Substitutions in a nanobody modelled against a Haloferula rhodanese-like protein

The target is a rhodanese-like domain-containing protein from Haloferula, possibly a single domain of it.

Target sequence: MPADKLPDPASGFELSVKDVEALAPAIASGELCLVDCREQDEWDFNRITGATLVPLSSFAEAAEQVVNANKPTIVYCHHGIRSMRAASWLRSRGLEQSWSMRGGIDAWSDQIDSAVPKY

Starting nanobody, numbered sequentially along the chain: QVQLVESGGGLVQAGGSLRLSCAASGITSSDVIMGWYRQAPGKERELVAGIESDGSFTYYADSVKGRFTISRDNAKNTVYLQMNSLKPEDTAVYYCAADEAGRFGADYWGQGTQVTVSS

This is the structural model for those sequences.
């Protein structure tokens, strides 16, 4: 799915896990960034293929490369609460095409890839 | 431990208003993201509104912008959702959510409060 199928950022902050699954080719090609904003110990437990860890605890410093890359960006966390903050922050820095994945990696495990363990 | 208790739900006619409250206890972090989510029958839980720990930034689902207002009273550890101009489409169980950012598995949900909007 090409990145030009992304919705208007002004229409909302969230994408469904099905939307993100459809964007897997764009994530793999580097047209779109998938960011895990959880902490290192959560990343060590599970992760979504193609994601880059950018912990929320140090997000202002760690996310500079994400802002500078200026690509459409999807952020996820455990259940989608932390990633709303992360997506909002990215937009405030000028990265307008920033979204939070609804339901986080927990929903991804349930709906997309049952091999990803839950916690 | 952490408890989130919602109140203020009920039955209301279209065009009416309700005010939801979420009282939080047991939270130990000073950096807590709080928000409201909702789940209608047969649908996934979705963001309604969120608020930063200092109240300086709020975010809303597009479907509720201009009608709903989130606010926070940190002295009472309580988050509110003022819902105006209610529509039948707003019918759902509304959940309070909190995330102690930077702590493993520290995302919490209330038991939910039913909001029913009759036409």

Binding has not been measured, and every structure and outcome described here is a computational prediction.

The first candidate combines p.Ile33Glu in CDR1 with p.Phe104Pro in CDR3. Ile33 lies against target Ile81, Arg82 and Arg85, and Phe104 against target Asp41, Glu42 and Tyr119. By the score, the candidate is far inferior to the starting design, which remains the incumbent. No reliable binding mode emerges. Removing two hydrophobic contacts at once may be responsible, but their effects cannot be separated.

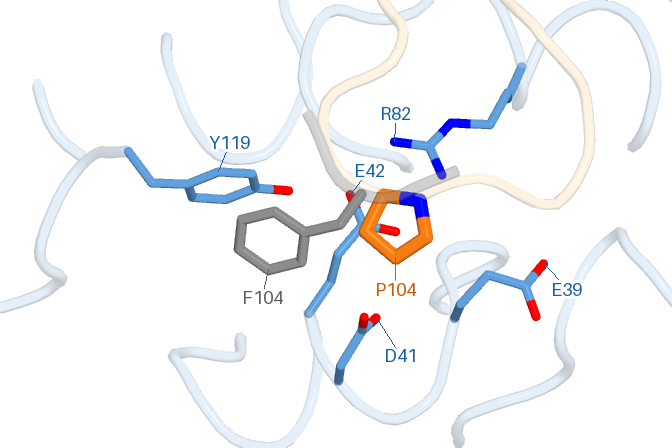
Substitution p.Phe104Pro is overlaid on the incumbent's pose near target Asp41, Glu42 and Tyr119, with the old side chain gray, the new one orange and target residues blue. Here and below, any dashes link polar atoms that lie close in one sampled model; only those that persist from model to model count as bonds in the text.

Next, p.Phe104Pro is paired with p.Glu52Thr in CDR2, where Glu52 forms a salt bridge with target Arg85. This pair is inferior by the score. The nanobody repositions, Thr52 only grazes Arg85, and Pro104 touches just target Asp41. Either the missing charge or the missing aromatic ring could contribute.

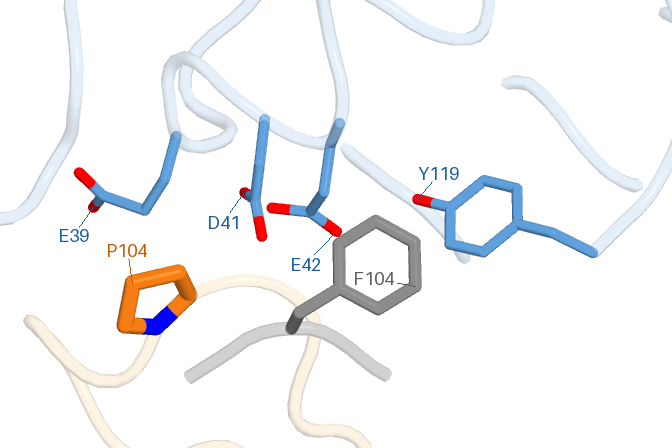
Substitution p.Phe104Pro is shown with target Glu39, Asp41, Glu42 and Tyr119.

Substitution p.Ile33Tyr enlarges the residue facing target Ile81, Arg82 and Arg85, while p.Ala98Val alters a CDR3 residue that only brushes Ile81. The score rates the result inferior. Tyr33 loses Arg82, Val98 remains peripheral, and the nanobody moves, breaking the salt bridge from its Asp31 to Arg85. New CDR3 contacts with target Asp41, Glu42 and Phe45 apparently do not compensate.

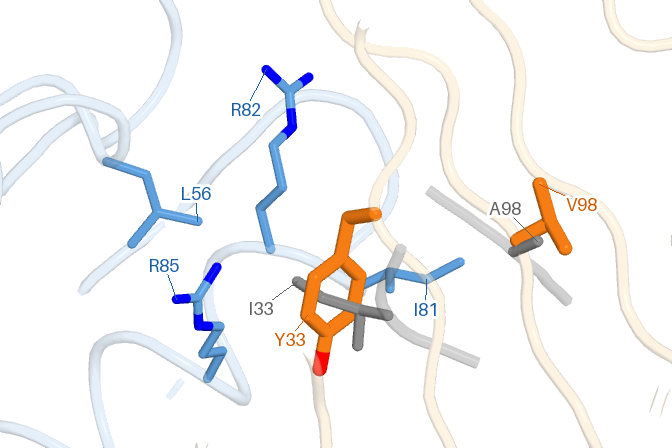
Substitutions p.Ile33Tyr and p.Ala98Val are shown with target Ile81, Arg82 and Arg85.

Substitution p.Glu52Asn replaces the carboxylate paired with target Arg85 by a shorter, neutral amide. The candidate is markedly inferior by the score, and the model cannot place it with confidence. The lost charge probably matters, although the earlier Thr52 candidate still docks without it.

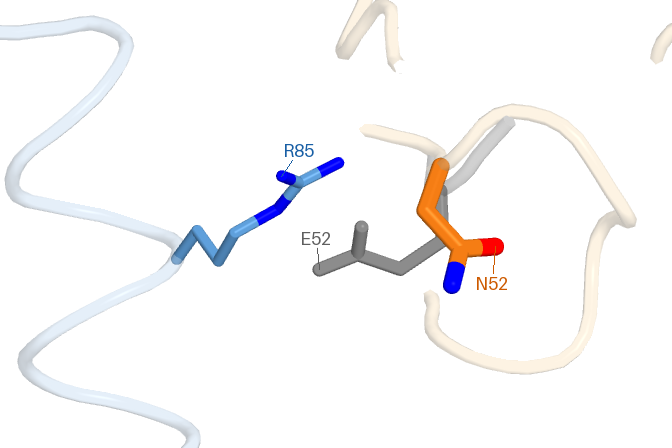
Substitution p.Glu52Asn is overlaid on the incumbent's pose beside target Arg85.

With p.Ile33Phe, an aromatic ring takes the position contacting target Ile81, Arg82 and Arg85. By the score, it is inferior. Like tyrosine, Phe33 keeps Ile81 and Arg85 but misses Arg82, and a backbone hydrogen bond from binder Leu47 to target Glu14 disappears. A flat ring seems to fit here less well than branched isoleucine.

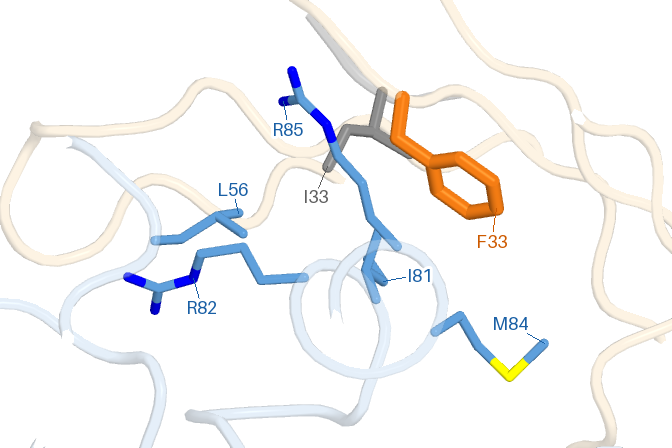
Substitution p.Ile33Phe is shown with target Ile81, Arg82 and Arg85.

In CDR2, p.Tyr59His changes a residue resting against target Met84. This candidate scores as far inferior and has no dependable docked structure. The smaller, more polar imidazole is probably a poorer cover for methionine.

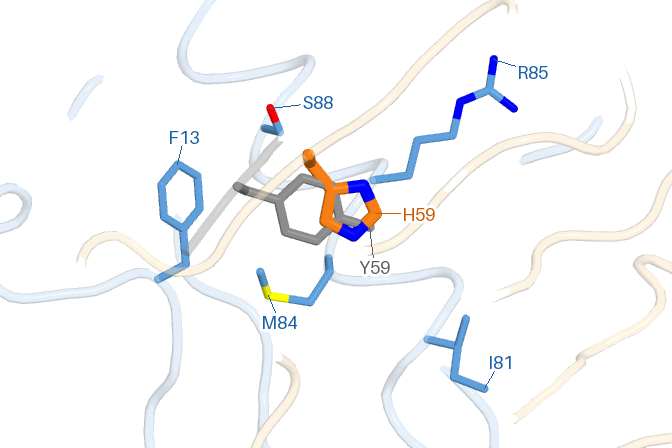
Substitution p.Tyr59His is shown with target Phe13, Met84 and Ser88.

Substitution p.Asp107Phe in CDR3 replaces a residue that hydrogen-bonds to target His78 and His79. It is superior by the score and becomes the incumbent. Phe107 lies against His79 and the nanobody settles differently: framework Tyr37 hydrogen-bonds to the His79 backbone, and framework Leu47 meets target Ile81. The binder gives up the Glu44 salt bridge to target Arg102 and the Leu47 bond to target Glu14. Aromatic contact with histidine, together with this reseating, plausibly outweighs the polar losses.

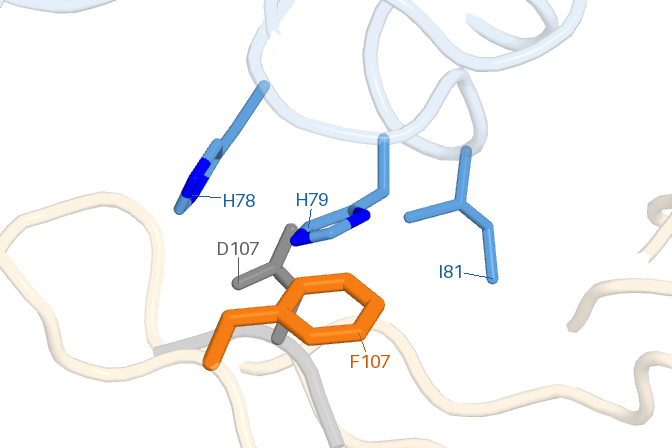
Substitution p.Asp107Phe is shown with target His78, His79 and Ile81.

On this background, p.Met34Arg changes a CDR1 residue in marginal contact with target Ile81, and p.Glu52Asp shortens the acid paired with target Arg85. The score finds the pair superior, and both are carried forward. Arg34 stays marginal and Asp52 preserves the salt bridge, while binder Tyr59 and Asp62 lose touch with target Arg85 and Gly12, respectively. The contacts do not explain the gain, and neither substitution can be credited alone.

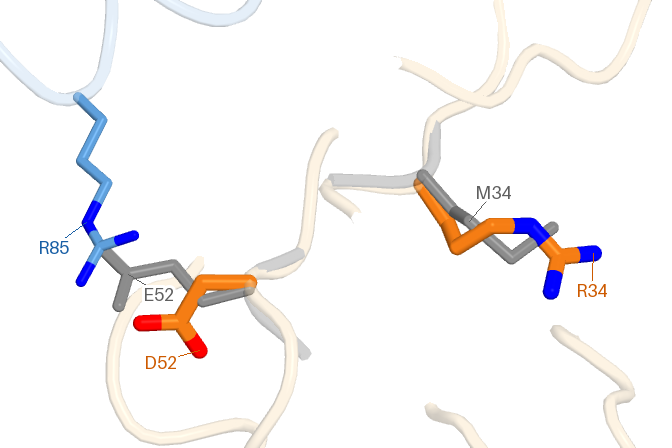
Substitutions p.Glu52Asp and p.Met34Arg are shown with target Arg85.

Substitution p.Ala101Ile enlarges a CDR3 residue that has no consistent target contact. The candidate proves superior by the score and is the new incumbent. Ile101 reaches target Leu56, Ser57 and Arg82, and binder Ile33 regains contact with target Arg85. The larger hydrophobic side chain probably covers surface that alanine cannot reach.

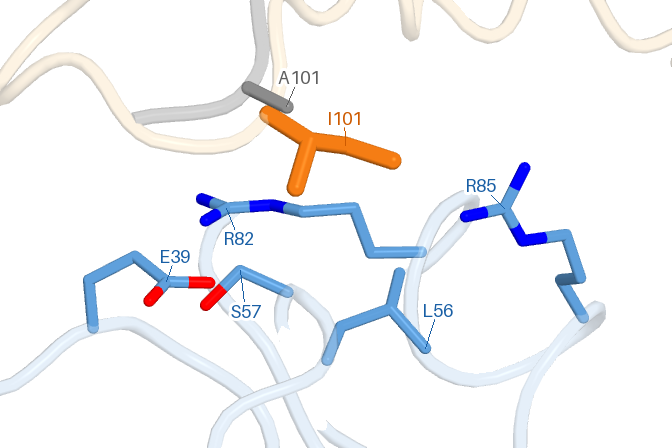
Substitution p.Ala101Ile is shown with target Leu56, Ser57 and Arg82.

At the same position, p.Ile101Glu sets a charge against target Leu56, Ser57 and Arg82. By the score, this is much inferior. Glu101 retains only Leu56 and forms no salt bridge with Arg82, while binder Asp31 loses its bridge to target Arg85. The patch appears to prefer nonpolar bulk, and nearby target Glu39 may repel an acid.

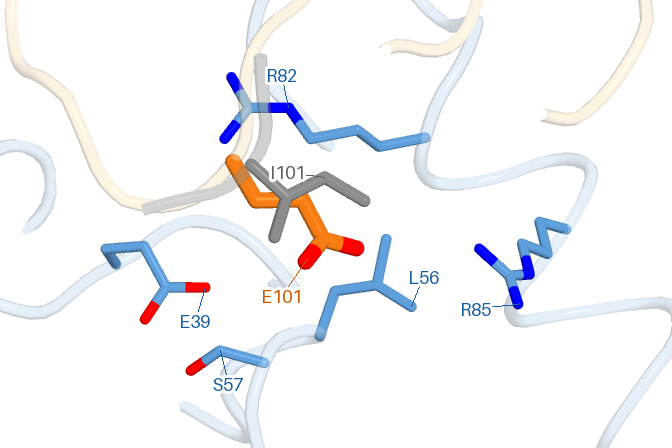
Substitution p.Ile101Glu is shown with target Glu39, Leu56, Ser57 and Arg82.

Substitution p.Asp31Gln neutralizes the CDR1 residue that forms a salt bridge with target Arg85. The outcome is far inferior by the score, with no trustworthy placement of the nanobody. An amide apparently cannot stand in for this carboxylate.

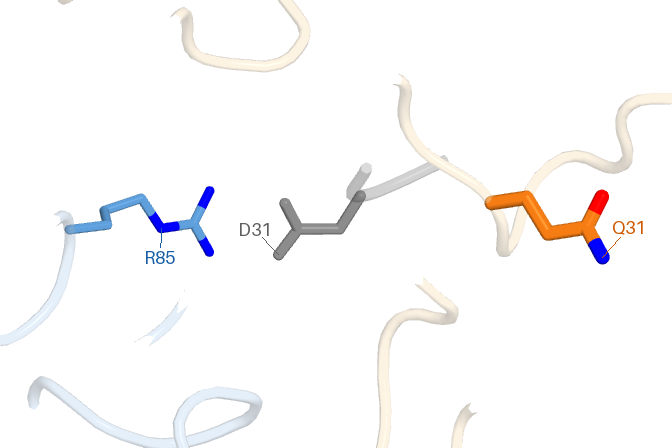
Substitution p.Asp31Gln is overlaid on the incumbent's pose beside target Arg85.

Another candidate joins p.Asp31Tyr, at the same partner of target Arg85, to p.Phe107Tyr, which adds a hydroxyl to the ring against target His79. The score marks it as greatly inferior. Tyr107 keeps His79, but Tyr31 only skims target Leu56 and Arg85. The nanobody is displaced, and its Ile33, Leu47 and Ile101 each lose a contact. Given the Gln31 result, the missing acid is the likelier cause, though the hydroxyl is not tested separately.

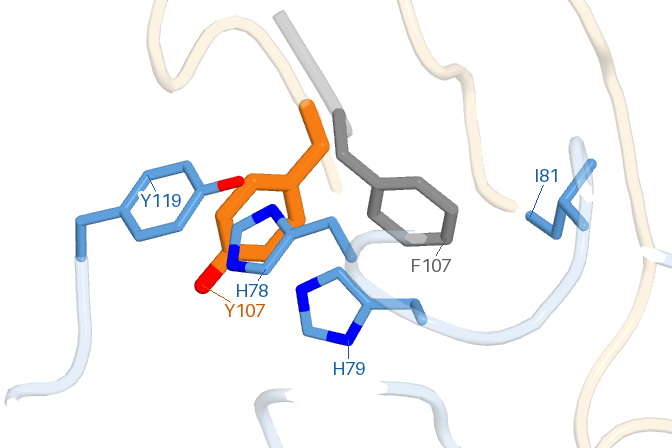
Substitution p.Phe107Tyr is shown with target His78, His79 and Ile81.

In CDR2, p.Phe57Gln replaces a ring spanning target Met84, Arg85 and Ser88. It is inferior by the score, and by a wide margin. Gln57 offers only a hydrogen bond to Arg85, and binder Glu44 loses its bond to target Gln111. That polar link seems a poor exchange for broad coverage of the helix.

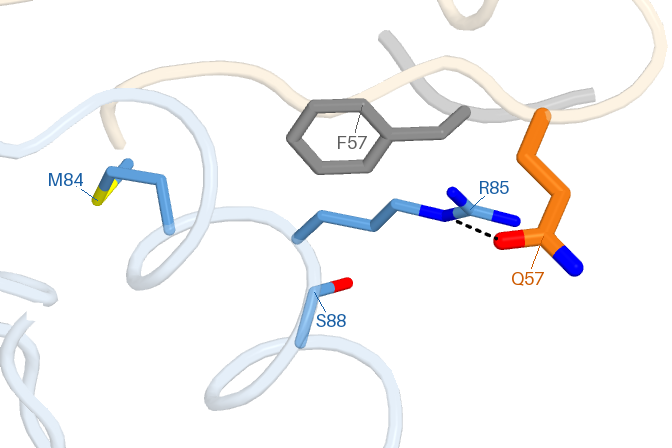
Substitution p.Phe57Gln is shown with target Met84, Arg85 and Ser88.

Substitution p.Phe107Ala removes the ring that rests against target His79. By the score, the candidate is far inferior. Ala107 scarcely reaches His79 and no other contact change is evident, which suggests that the ring itself contributes.

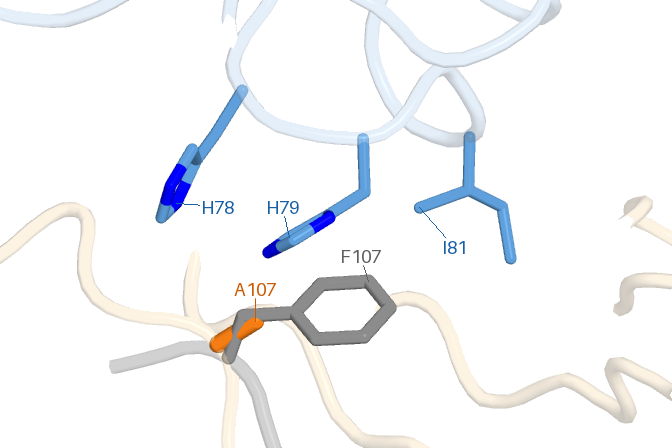
Substitution p.Phe107Ala is shown with target His78, His79 and Ile81.

With p.Phe107Gln, the neighbour of target His79 becomes a flexible amide. This scores as inferior, though less severely than alanine. Gln107 hydrogen-bonds to target His78, while binder Leu47 and Phe104 lose target Met84 and Glu42, respectively. As with the original aspartate, hydrogen bonding appears to be worth less here than the phenyl ring.

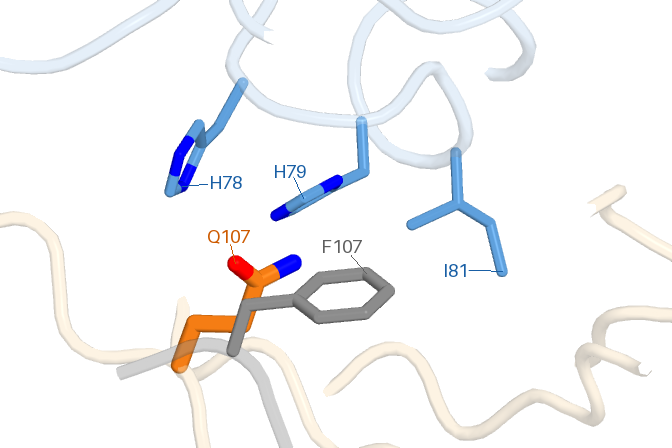
Substitution p.Phe107Gln is shown with target His78, His79 and Ile81.

Substitution p.Ile33Asp introduces an acid among target Ile81, Arg82 and Arg85. The result is inferior by the score. Asp33 keeps Ile81 and forms a salt bridge with Arg85, but it loses Arg82, and binder Phe57 loses target Met84. With Asp31 and Asp52 already serving Arg85, a further acid probably adds less than isoleucine's hydrophobic surface.

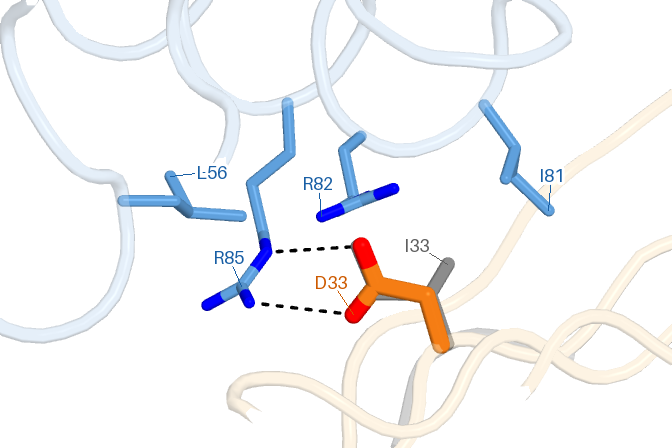
Substitution p.Ile33Asp is shown with target Ile81, Arg82 and Arg85.

Substitutions p.Ile33Thr and p.Ile101Arg alter both isoleucines that touch target Arg82; the former also meets target Ile81 and Arg85, the latter Leu56 and Ser57. Together they are far inferior by the score. Thr33 keeps only Ile81, Arg101 lies against target Glu39 and Ser57, and binder Asp31 loses its salt bridge. Neither new residue covers Arg82, so both may contribute.

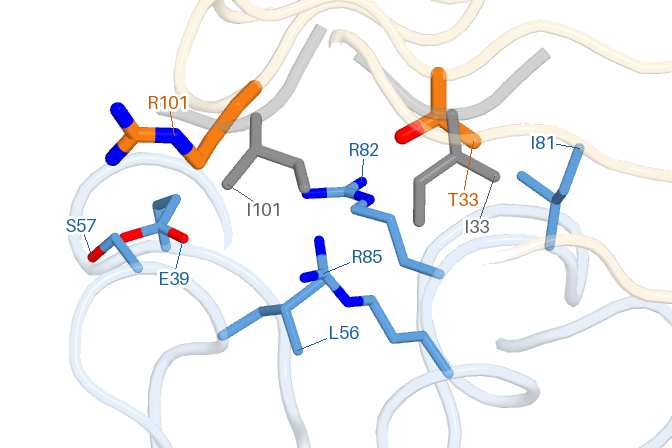
Substitutions p.Ile101Arg and p.Ile33Thr are shown with target Glu39, Ser57, Ile81 and Arg82.

Substitution p.Ile33Val trims the side chain against target Ile81, Arg82 and Arg85, and p.Phe107Leu makes the contact with target His79 aliphatic. The score rates this pair much inferior. Leu107 still meets His79, but Val33 reaches neither arginine. Shape may matter as well as hydrophobicity, although the two effects are not resolved.

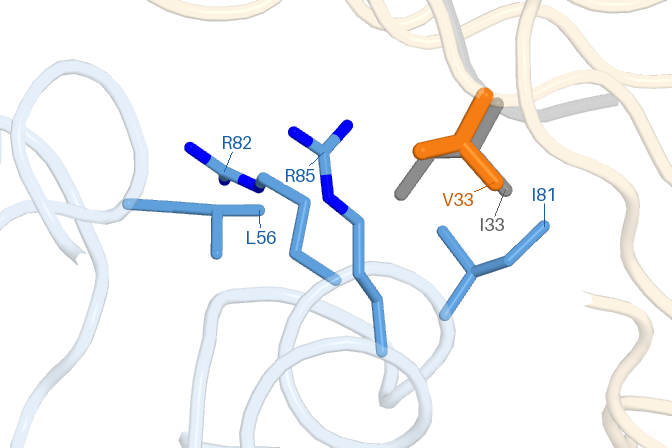
Substitution p.Ile33Val is shown with target Ile81, Arg82 and Arg85.

The best design overall carries p.Met34Arg, p.Glu52Asp, p.Ala101Ile and p.Asp107Phe. It is far superior to the starting nanobody by the score, and its interface is predicted with confidence.

Final sequence: QVQLVESGGGLVQAGGSLRLSCAASGITSSDVIRGWYRQAPGKERELVAGIDSDGSFTYYADSVKGRFTISRDNAKNTVYLQMNSLKPEDTAVYYCAADEIGRFGAFYWGQGTQVTVSS

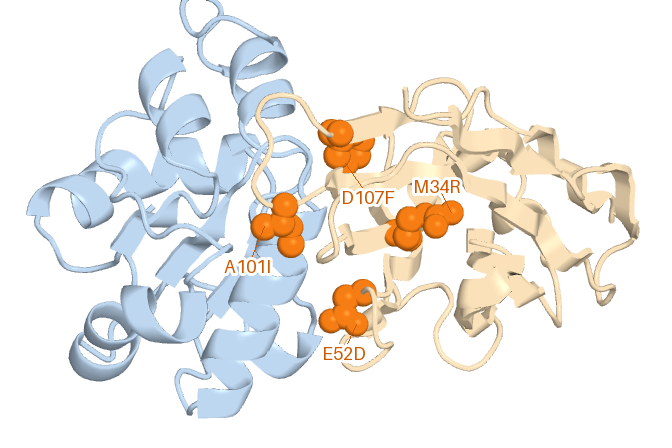
The final complex is shown with the target pale blue, the binder pale orange and side chains that differ from the start as orange spheres.

The predictions favor a binder that covers the target helix from Ile81 to Ser88 with nonpolar side chains and meets its arginines with acids. Binder Asp31 and Asp52 pair with target Arg85, and Asp99, which is never varied, pairs with Arg82. Isoleucine is preferred at binder position 33, against target Ile81 and both arginines, and at 101, against target Leu56, Ser57 and Arg82. Aromatic residues complete the modelled interface: Phe57 and Tyr59 over target Met84, Phe107 against target His79, and Phe104, changed only in combinations, beside target Asp41, Glu42, Phe45 and Tyr119. The predictions argue against neutralizing binder positions 31 or 52, placing charge at 33 or 101, putting a ring at 33, shrinking Tyr59 to histidine, or trading the rings at 57 and 107 for hydrogen bonds.